The target was a DUF6514 family protein from Gemmiger. The site studied combined a helical surface, a set of beta strands and the loop at the N-terminus.

Target sequence: MKIVFLYRCIPYRISLPDAGVCLTYGLAALQRTDAGWQTLQLVPDVSVNRALVEELAIRCTVNQLEPCHMEDVIEDALAF

The starting binder was a nanobody, numbered here sequentially along its chain: QVQLVESGGGLVQAGGSLRLSCAASGSTSGIYLMGWYRQAPGKQRELVAVIIGRTRISYADSVEGRSTISSDNAKNTVYLQLSSLKPEDTAVYYCNAIIDDPEDPLVLDDYWGQGTQVTVSS

Structure prediction before any mutation:
């Protein structure tokens, strides 16, 4: 087993009509390189539910999810 | 600005046990992952056990069932209990921490301890 990817819950501020500025959370995939951790992929505005996105990030990290499957995993997490 | 100090290594007979400790000091509030790696002579460094997000634990297959990682979050310390030790477990064991930048969660730094030697005699 090897830790080559990290997934992180990232806060975003978005402006909505009639609602003003709201806080939402995205999911970032980072890869370990010789120069440190680099962002490979970022999906903004996954959910306003911080706990959901934080748990998803930890689960993706534990499983060493390949970033190419990231959007599928996000869709599955939101469908429940 | 984080220091990791390992302890608990030593010489042990095959079948024996050791408990390794790693204490983190400095700016430790951003720790996302702490874990243990090992490197035997002439081999690449390999993962042993890790705690992710202070809650999720994962083990390498080679040590599953023979190791337990735990943490004392109040002391920013992680422990690795090794049991049923084999000569193949002889290695330098390194503590690792991955810490996010307090101002940017996309900026992550790796920190490593100096290592502690575990030698298992047959």
């Amino acid at each position: 087993m090897k830790i080559v990817f990290l997934y992180r819950c990232i806060p975003y501020r978005i402006s909505l009509p009639d609602a003003g500025v709201c806080l939402t959370y995205g999911l970032a995939a980072l890869q370990r390189t010789d120069a440190g951790w680099q962002t490979l992929q970022l999906v903004p505005d996954v959910s306003v539910n911080r706990a959901l996105v934080e748990e998803l990030a930890i689960r993706c990290t534990v499983n060493q999810l390949e970033p190419c499957h990231m959007e599928d995993v996000i869709e599955d997490a939101l469908a429940f | 600005q984080v220091q990791l100090v390992e302890s608990g290594g030593g010489l042990v007979q095959a079948g024996g046990s050791l408990r390794l400790s790693c204490a983190a000091s400095g700016s430790t509030s951003g720790i996302y992952l702490m874990g243990w790696y090992r490197q035997a002579p002439g081999k690449q460094r390999e993962l042993v056990a890790v705690i992710i997000g202070r809650t999720r634990i994962s083990y390498a297959d080679s040590v599953e069932g023979r190791s337990t990682i735990s943490s004392d979050n109040a002391k920013n310390t992680v422990y690795l209990q090794l049991s049923s030790l084999k000569p193949e477990d002889t290695a330098v064991y390194y503590c690792n921490a991955i810490i996010d930048d307090p101002e940017d969660p996309l900026v992550l730094d790796d920190y490593w301890g100096q290592g502690t030697q575990v030698t298992v005699s047959s």

All structures and binding outcomes below were computed, and none was measured. Initially, the binder's CDR2 lay against the target's helical Ile58, Thr61 and Val62, while CDR1 and CDR3 covered strand residues including Leu6, Arg8 and Trp37. This design served as the current lead until another outranked it.

The predicted outcome of I52M + G53H, in CDR2, was a loss of binding. Ile52 had rested on the target's Ile58, Thr61 and Val62, whereas methionine reached only Ile58, and His53 found no stable partner. An unbranched side chain may have fitted the helix poorly, but either substitution could have been responsible.

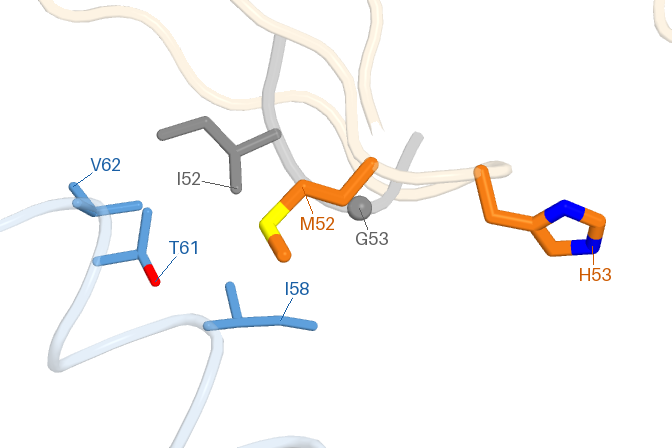
I52M + G53H near target Ile58, Thr61 and Val62, with old side chains gray, new ones orange and target residues blue. Dashes in these pictures mark polar contacts in a single prediction; the discussion ignores those that don't recur across predictions.

With D100E + P105D, in CDR3, modelled binding went down. Glu100 preserved aspartate's salt bridge to the target's Arg8, but Asp105 only grazed the target's Ile10, where proline had packed. Losing that nonpolar contact was a plausible cause, though untested on its own.

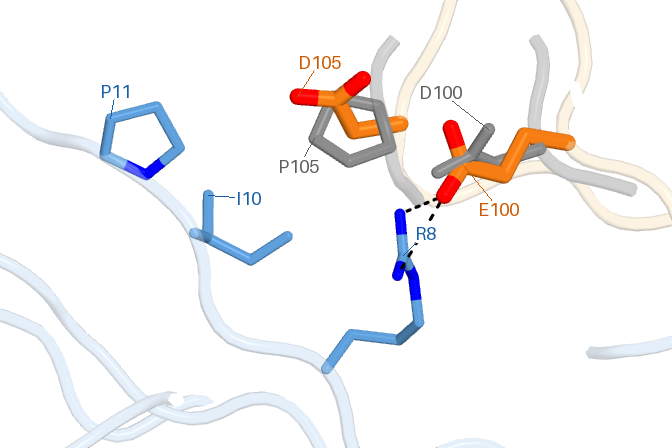
D100E + P105D with target Arg8, Ile10 and Pro11.

The predicted affinity of G53R + L106Q came out far behind the current lead. Gly53 had scarcely met the target's Ile58, while Leu106 had lain against its Ile10. Both replacements brought polar groups toward nonpolar surface, but the variant could not be placed reliably, leaving the cause uncertain.

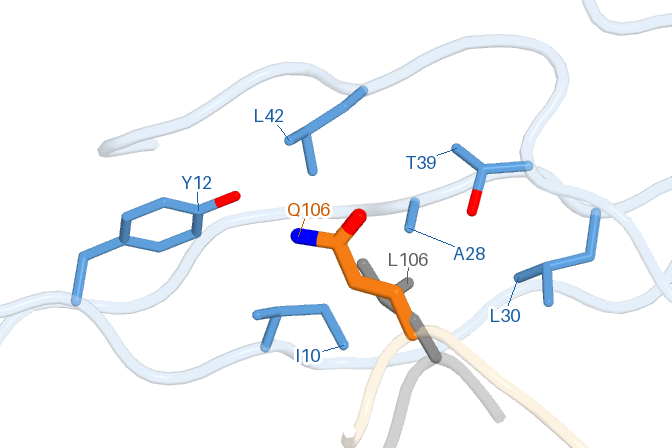
L106Q amid target residues including Ile10, Ala28 and Leu30.

D110E, in CDR3, brought no real change in predicted binding. The longer glutamate kept the salt bridge to the target's Arg32 but gave up the hydrogen bond to its Trp37, suggesting that the charge pair mattered more.

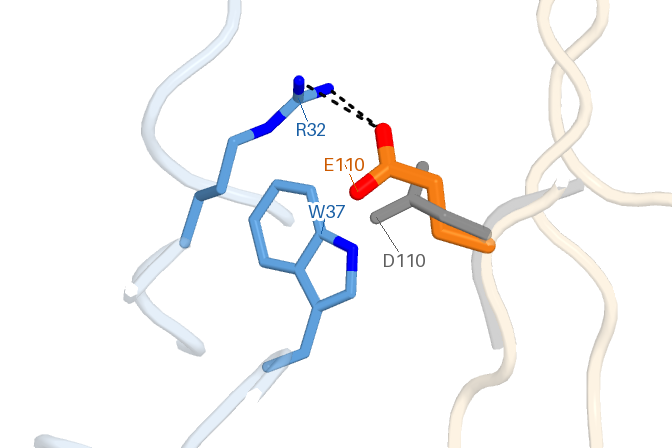
D110E with target Arg32 and Trp37.

Computed binding fell with L106G. Glycine removed the side chain that had covered the target's Ile10, and no dependable binding geometry emerged. Lost hydrophobic contact or a looser CDR3 could have accounted for this.

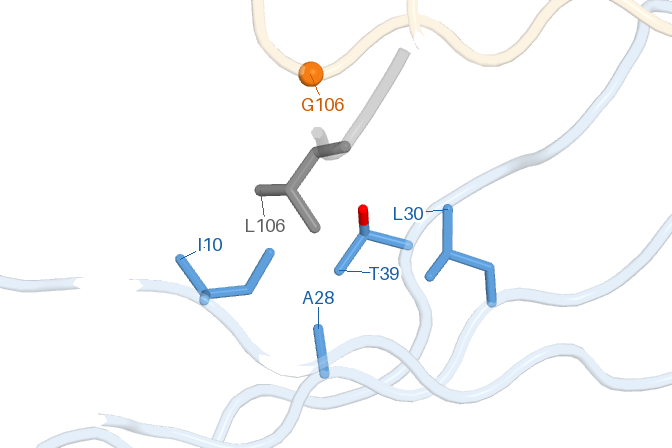
L106G with target Ile10, Ala28, Leu30 and Thr39.

The expected affinity of D110Y lay far below that of the current lead. Aspartate had engaged the target's Arg32 and Trp37, whereas the tyrosine variant had no trustworthy placement. Since glutamate had been tolerated, the missing charge or the ring's bulk was the likely problem.

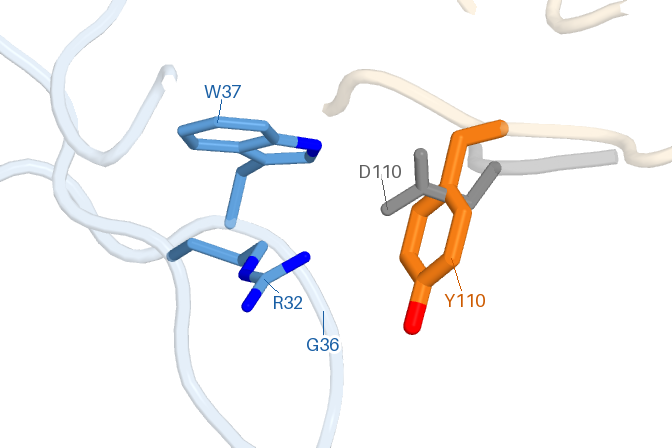
D110Y with target Arg32, Gly36 and Trp37.

The outcome of Y32F + D100N was a large predicted gain in binding, and this design became the current lead. In CDR1, Phe32 gave up tyrosine's hydrogen bonds to the target's Thr61 and Tyr7 backbone, but packed against Leu6, Arg8 and Thr61. Asn100 exchanged the salt bridge to Arg8 for a hydrogen bond, and the binder's Leu33 came to touch the target's Ile3. Polar bonds must repay the cost of displacing water, so those lost may have been worth little. This design alone could not apportion the credit.

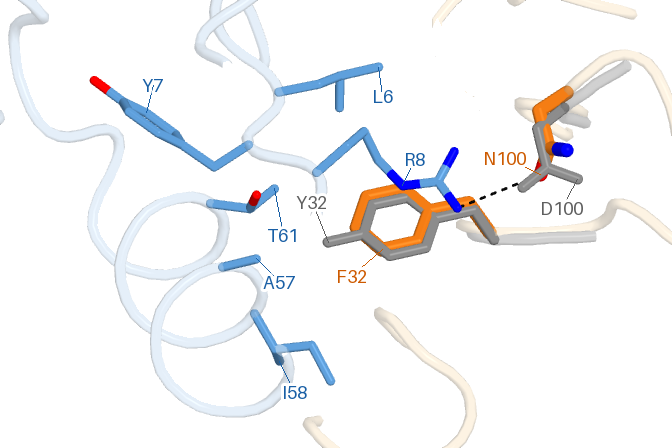
Y32F + D100N with target residues including Leu6, Tyr7, Arg8 and Thr61.

With T55V, in CDR2, modelled binding stayed put. Valine settled against the target's Ile58, which threonine had only brushed, but the binder's Leu33 lost contact with target Ile3. The two effects may have cancelled, and Thr55 was retained.

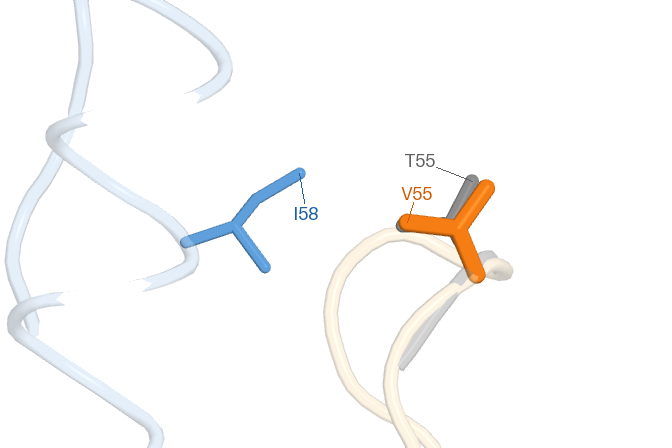
T55V beside target Ile58.

The predicted affinity of R56E, also in CDR2, came out ahead, making it the current lead. Glutamate lost arginine's salt bridge to the target's Glu55 but kept the contacts with Ile58 and Val62, and the binder's Ile52 gained packing against Ile58. That packing may have helped, although the contacts did not fully explain why reversing the charge was favorable.

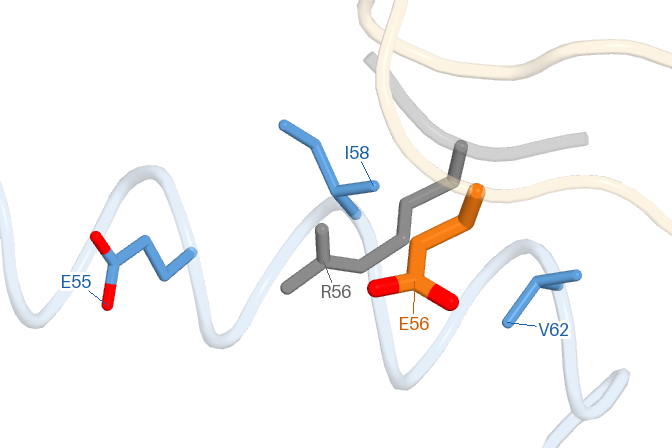
R56E with target Glu55, Ile58 and Val62.

N100R produced a large loss of computed binding. Where asparagine had hydrogen-bonded to the target's Arg8, arginine set a second positive charge beside it. Repulsion probably disturbed the interface more widely, since the binder's Phe32 and Leu106 lost contact with target Thr61 and Leu30, respectively.

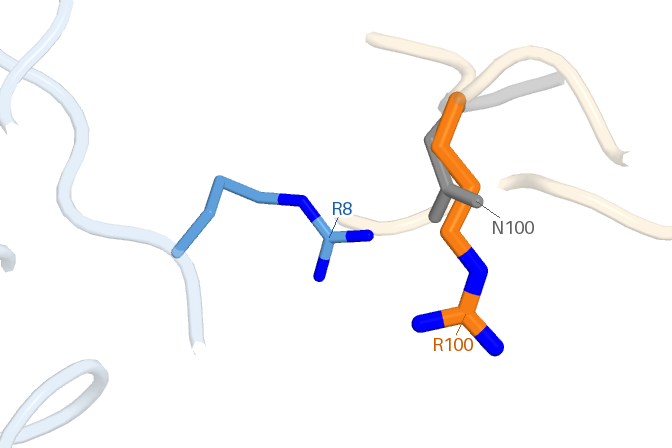
N100R beside target Arg8.

Predicted binding went down with S58G + L108V. The binder's Ser58 had leaned on the target's Met1, which glycine hardly reached. In CDR3, Val108 kept leucine's contacts with target Leu30 and Trp37 but fell short of Leu6 and Arg8. The binder also lost a hydrogen bond from its Pro105 backbone to Arg8 and the packing of Leu106 on Leu30. Either truncation might have contributed.

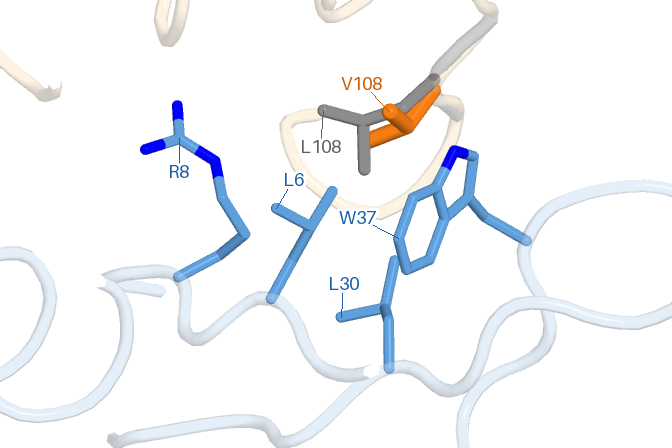
L108V with target Leu6, Arg8, Leu30 and Trp37.

When D110Y was made in the current lead, its modelled affinity again came out far behind. Aspartate's links to the target's Arg32 and Trp37 gave way to an unresolved binding geometry, suggesting that gains elsewhere could not compensate for tyrosine here.

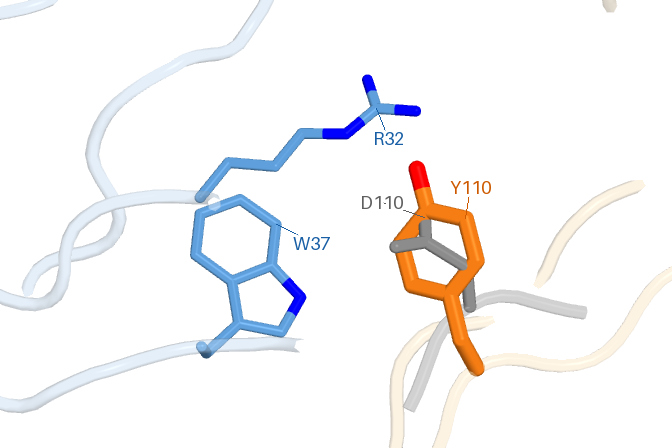
D110Y with target Arg32 and Trp37.

The predicted outcome of F32P was weaker binding. Proline still met the target's Leu6 and Arg8 but lost Thr61, and the binder's Ile52, Ile98 and Leu108 each gave up some packing. New hydrogen bonds from binder Tyr37 and Asn96 to target Arg32 did not make up the difference. An aromatic ring probably spanned strand and helix better than the small, constrained proline.

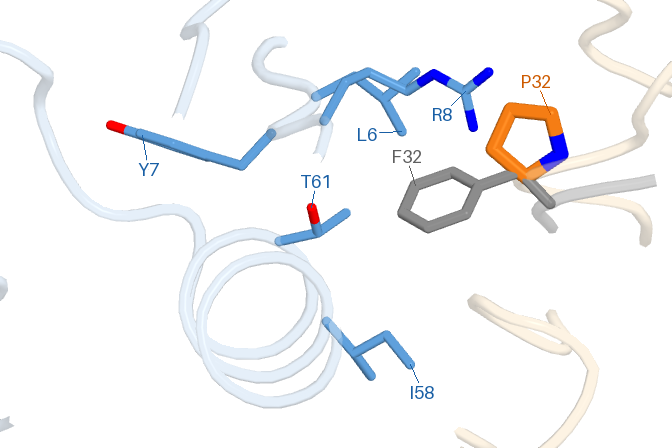
F32P with target residues including Leu6, Arg8 and Thr61.

With the reversion F32Y, computed binding held steady, and Phe32 was kept. Tyrosine maintained the packing on target Leu6 and Arg8, touched Ile58, and restored the hydrogen bonds to Thr61 and the Tyr7 backbone. The hydroxyl thus seemed optional, which pointed to D100N as the main source of the earlier joint gain, although the background now included R56E.

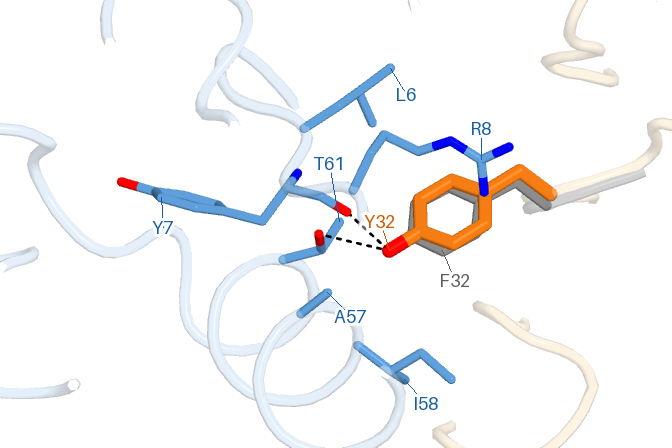
F32Y with target residues including Leu6, Tyr7, Arg8, Ile58 and Thr61.

The expected affinity of T55D came out behind the current lead. Threonine's slight contact with the target's Ile58 disappeared, and aspartate found no lasting partner. Given that valine had been tolerated, a charge near this nonpolar surface was probably unfavorable.

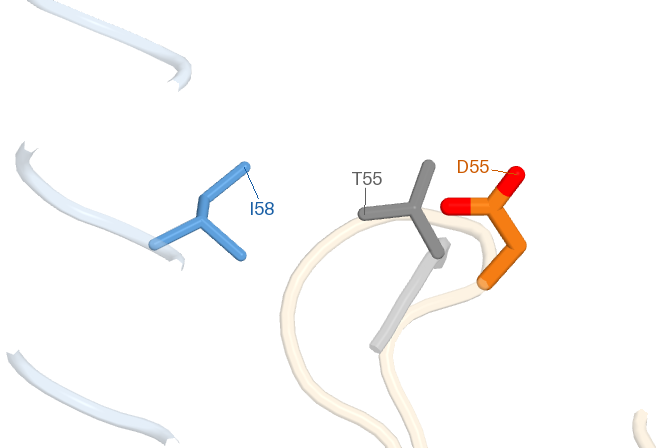
T55D beside target Ile58.

L106V made no real difference to predicted binding and was not adopted. Like leucine, valine covered the target's Ile10 and Leu30, although binder Ile52 and Leu108 lost contact with target Ile58 and Arg8, respectively. In contrast to glycine, a small aliphatic side chain apparently sufficed.

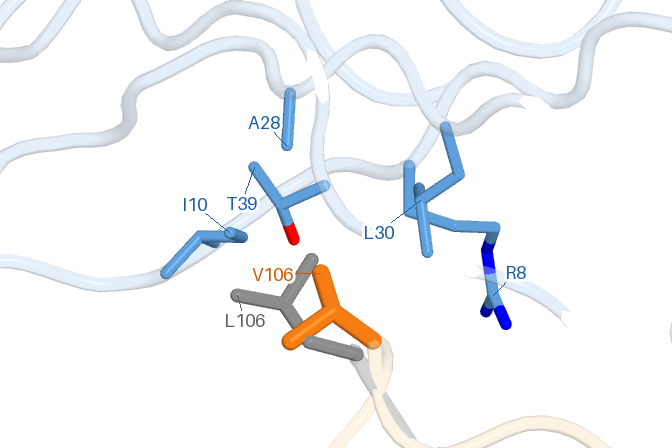
L106V with target residues including Ile10, Ala28 and Leu30.

Modelled binding went down with L108V alone. Valine again missed the target's Leu6 and Arg8, and the neighboring Pro105 and Leu106 lost the same contacts as in S58G + L108V. Shortening this side chain was therefore enough to lower the prediction, while the effect of S58G remained unknown.

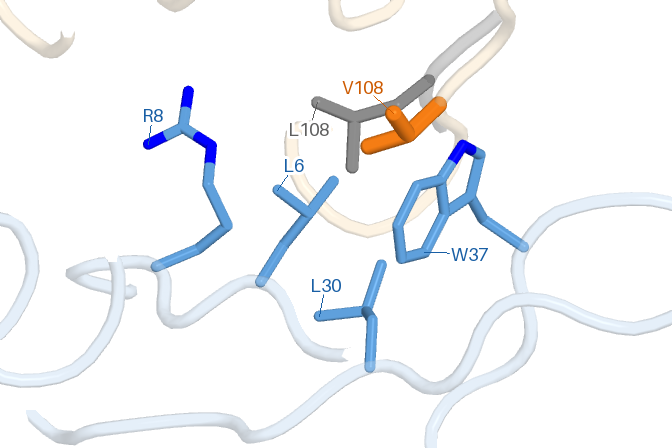
L108V with target Leu6, Arg8, Leu30 and Trp37.

The predicted affinity of I52V came out ahead, and the substitution was kept. Valine touched the same target residues as isoleucine: Ile58, Thr61 and Val62. The contacts did not explain the gain, although a smaller branched side chain may have fitted the helix more comfortably.

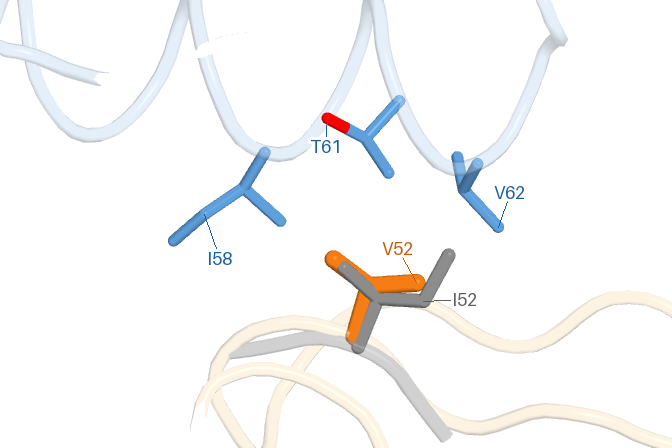
I52V with target Ile58, Thr61 and Val62.

This design, Y32F + I52V + R56E + D100N, was the best overall, with a confidently modelled interface and predicted binding far better than that of the start.

Final sequence: QVQLVESGGGLVQAGGSLRLSCAASGSTSGIFLMGWYRQAPGKQRELVAVIVGRTEISYADSVEGRSTISSDNAKNTVYLQLSSLKPEDTAVYYCNAIINDPEDPLVLDDYWGQGTQVTVSS

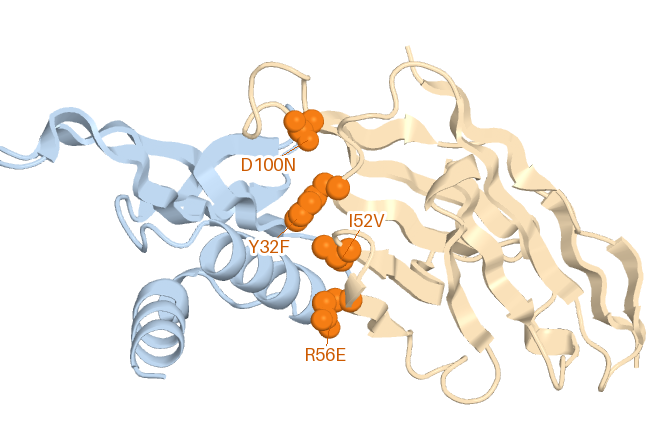
The final complex, with the target pale blue, the binder pale orange and the substituted side chains as orange spheres.

On this target, the predictions favored well-fitted nonpolar packing with a few specific polar partners. Against the target's helix, they preferred valine at binder position 52, glutamate over arginine at 56, and an uncharged residue at 55. Between helix and strand, position 32 was well served by either phenylalanine or tyrosine. On the strands, they favored leucine at 108 to reach target Leu6, Arg8 and Trp37, and leucine or valine at 106 to cover Ile10 and Leu30. Binder Leu47, Ser58, Ile98 and Pro105 completed the packing, although none was varied alone.

The target's interface arginines called for different partners: Arg32 was best met by aspartate or glutamate at binder position 110, whereas Arg8 appeared to prefer neutral asparagine at 100. The predictions argued most strongly against arginine at 100, tyrosine at 110 and the pair G53R + L106Q, and also against proline at 32, aspartate at 55, glycine at 106 and valine at 108.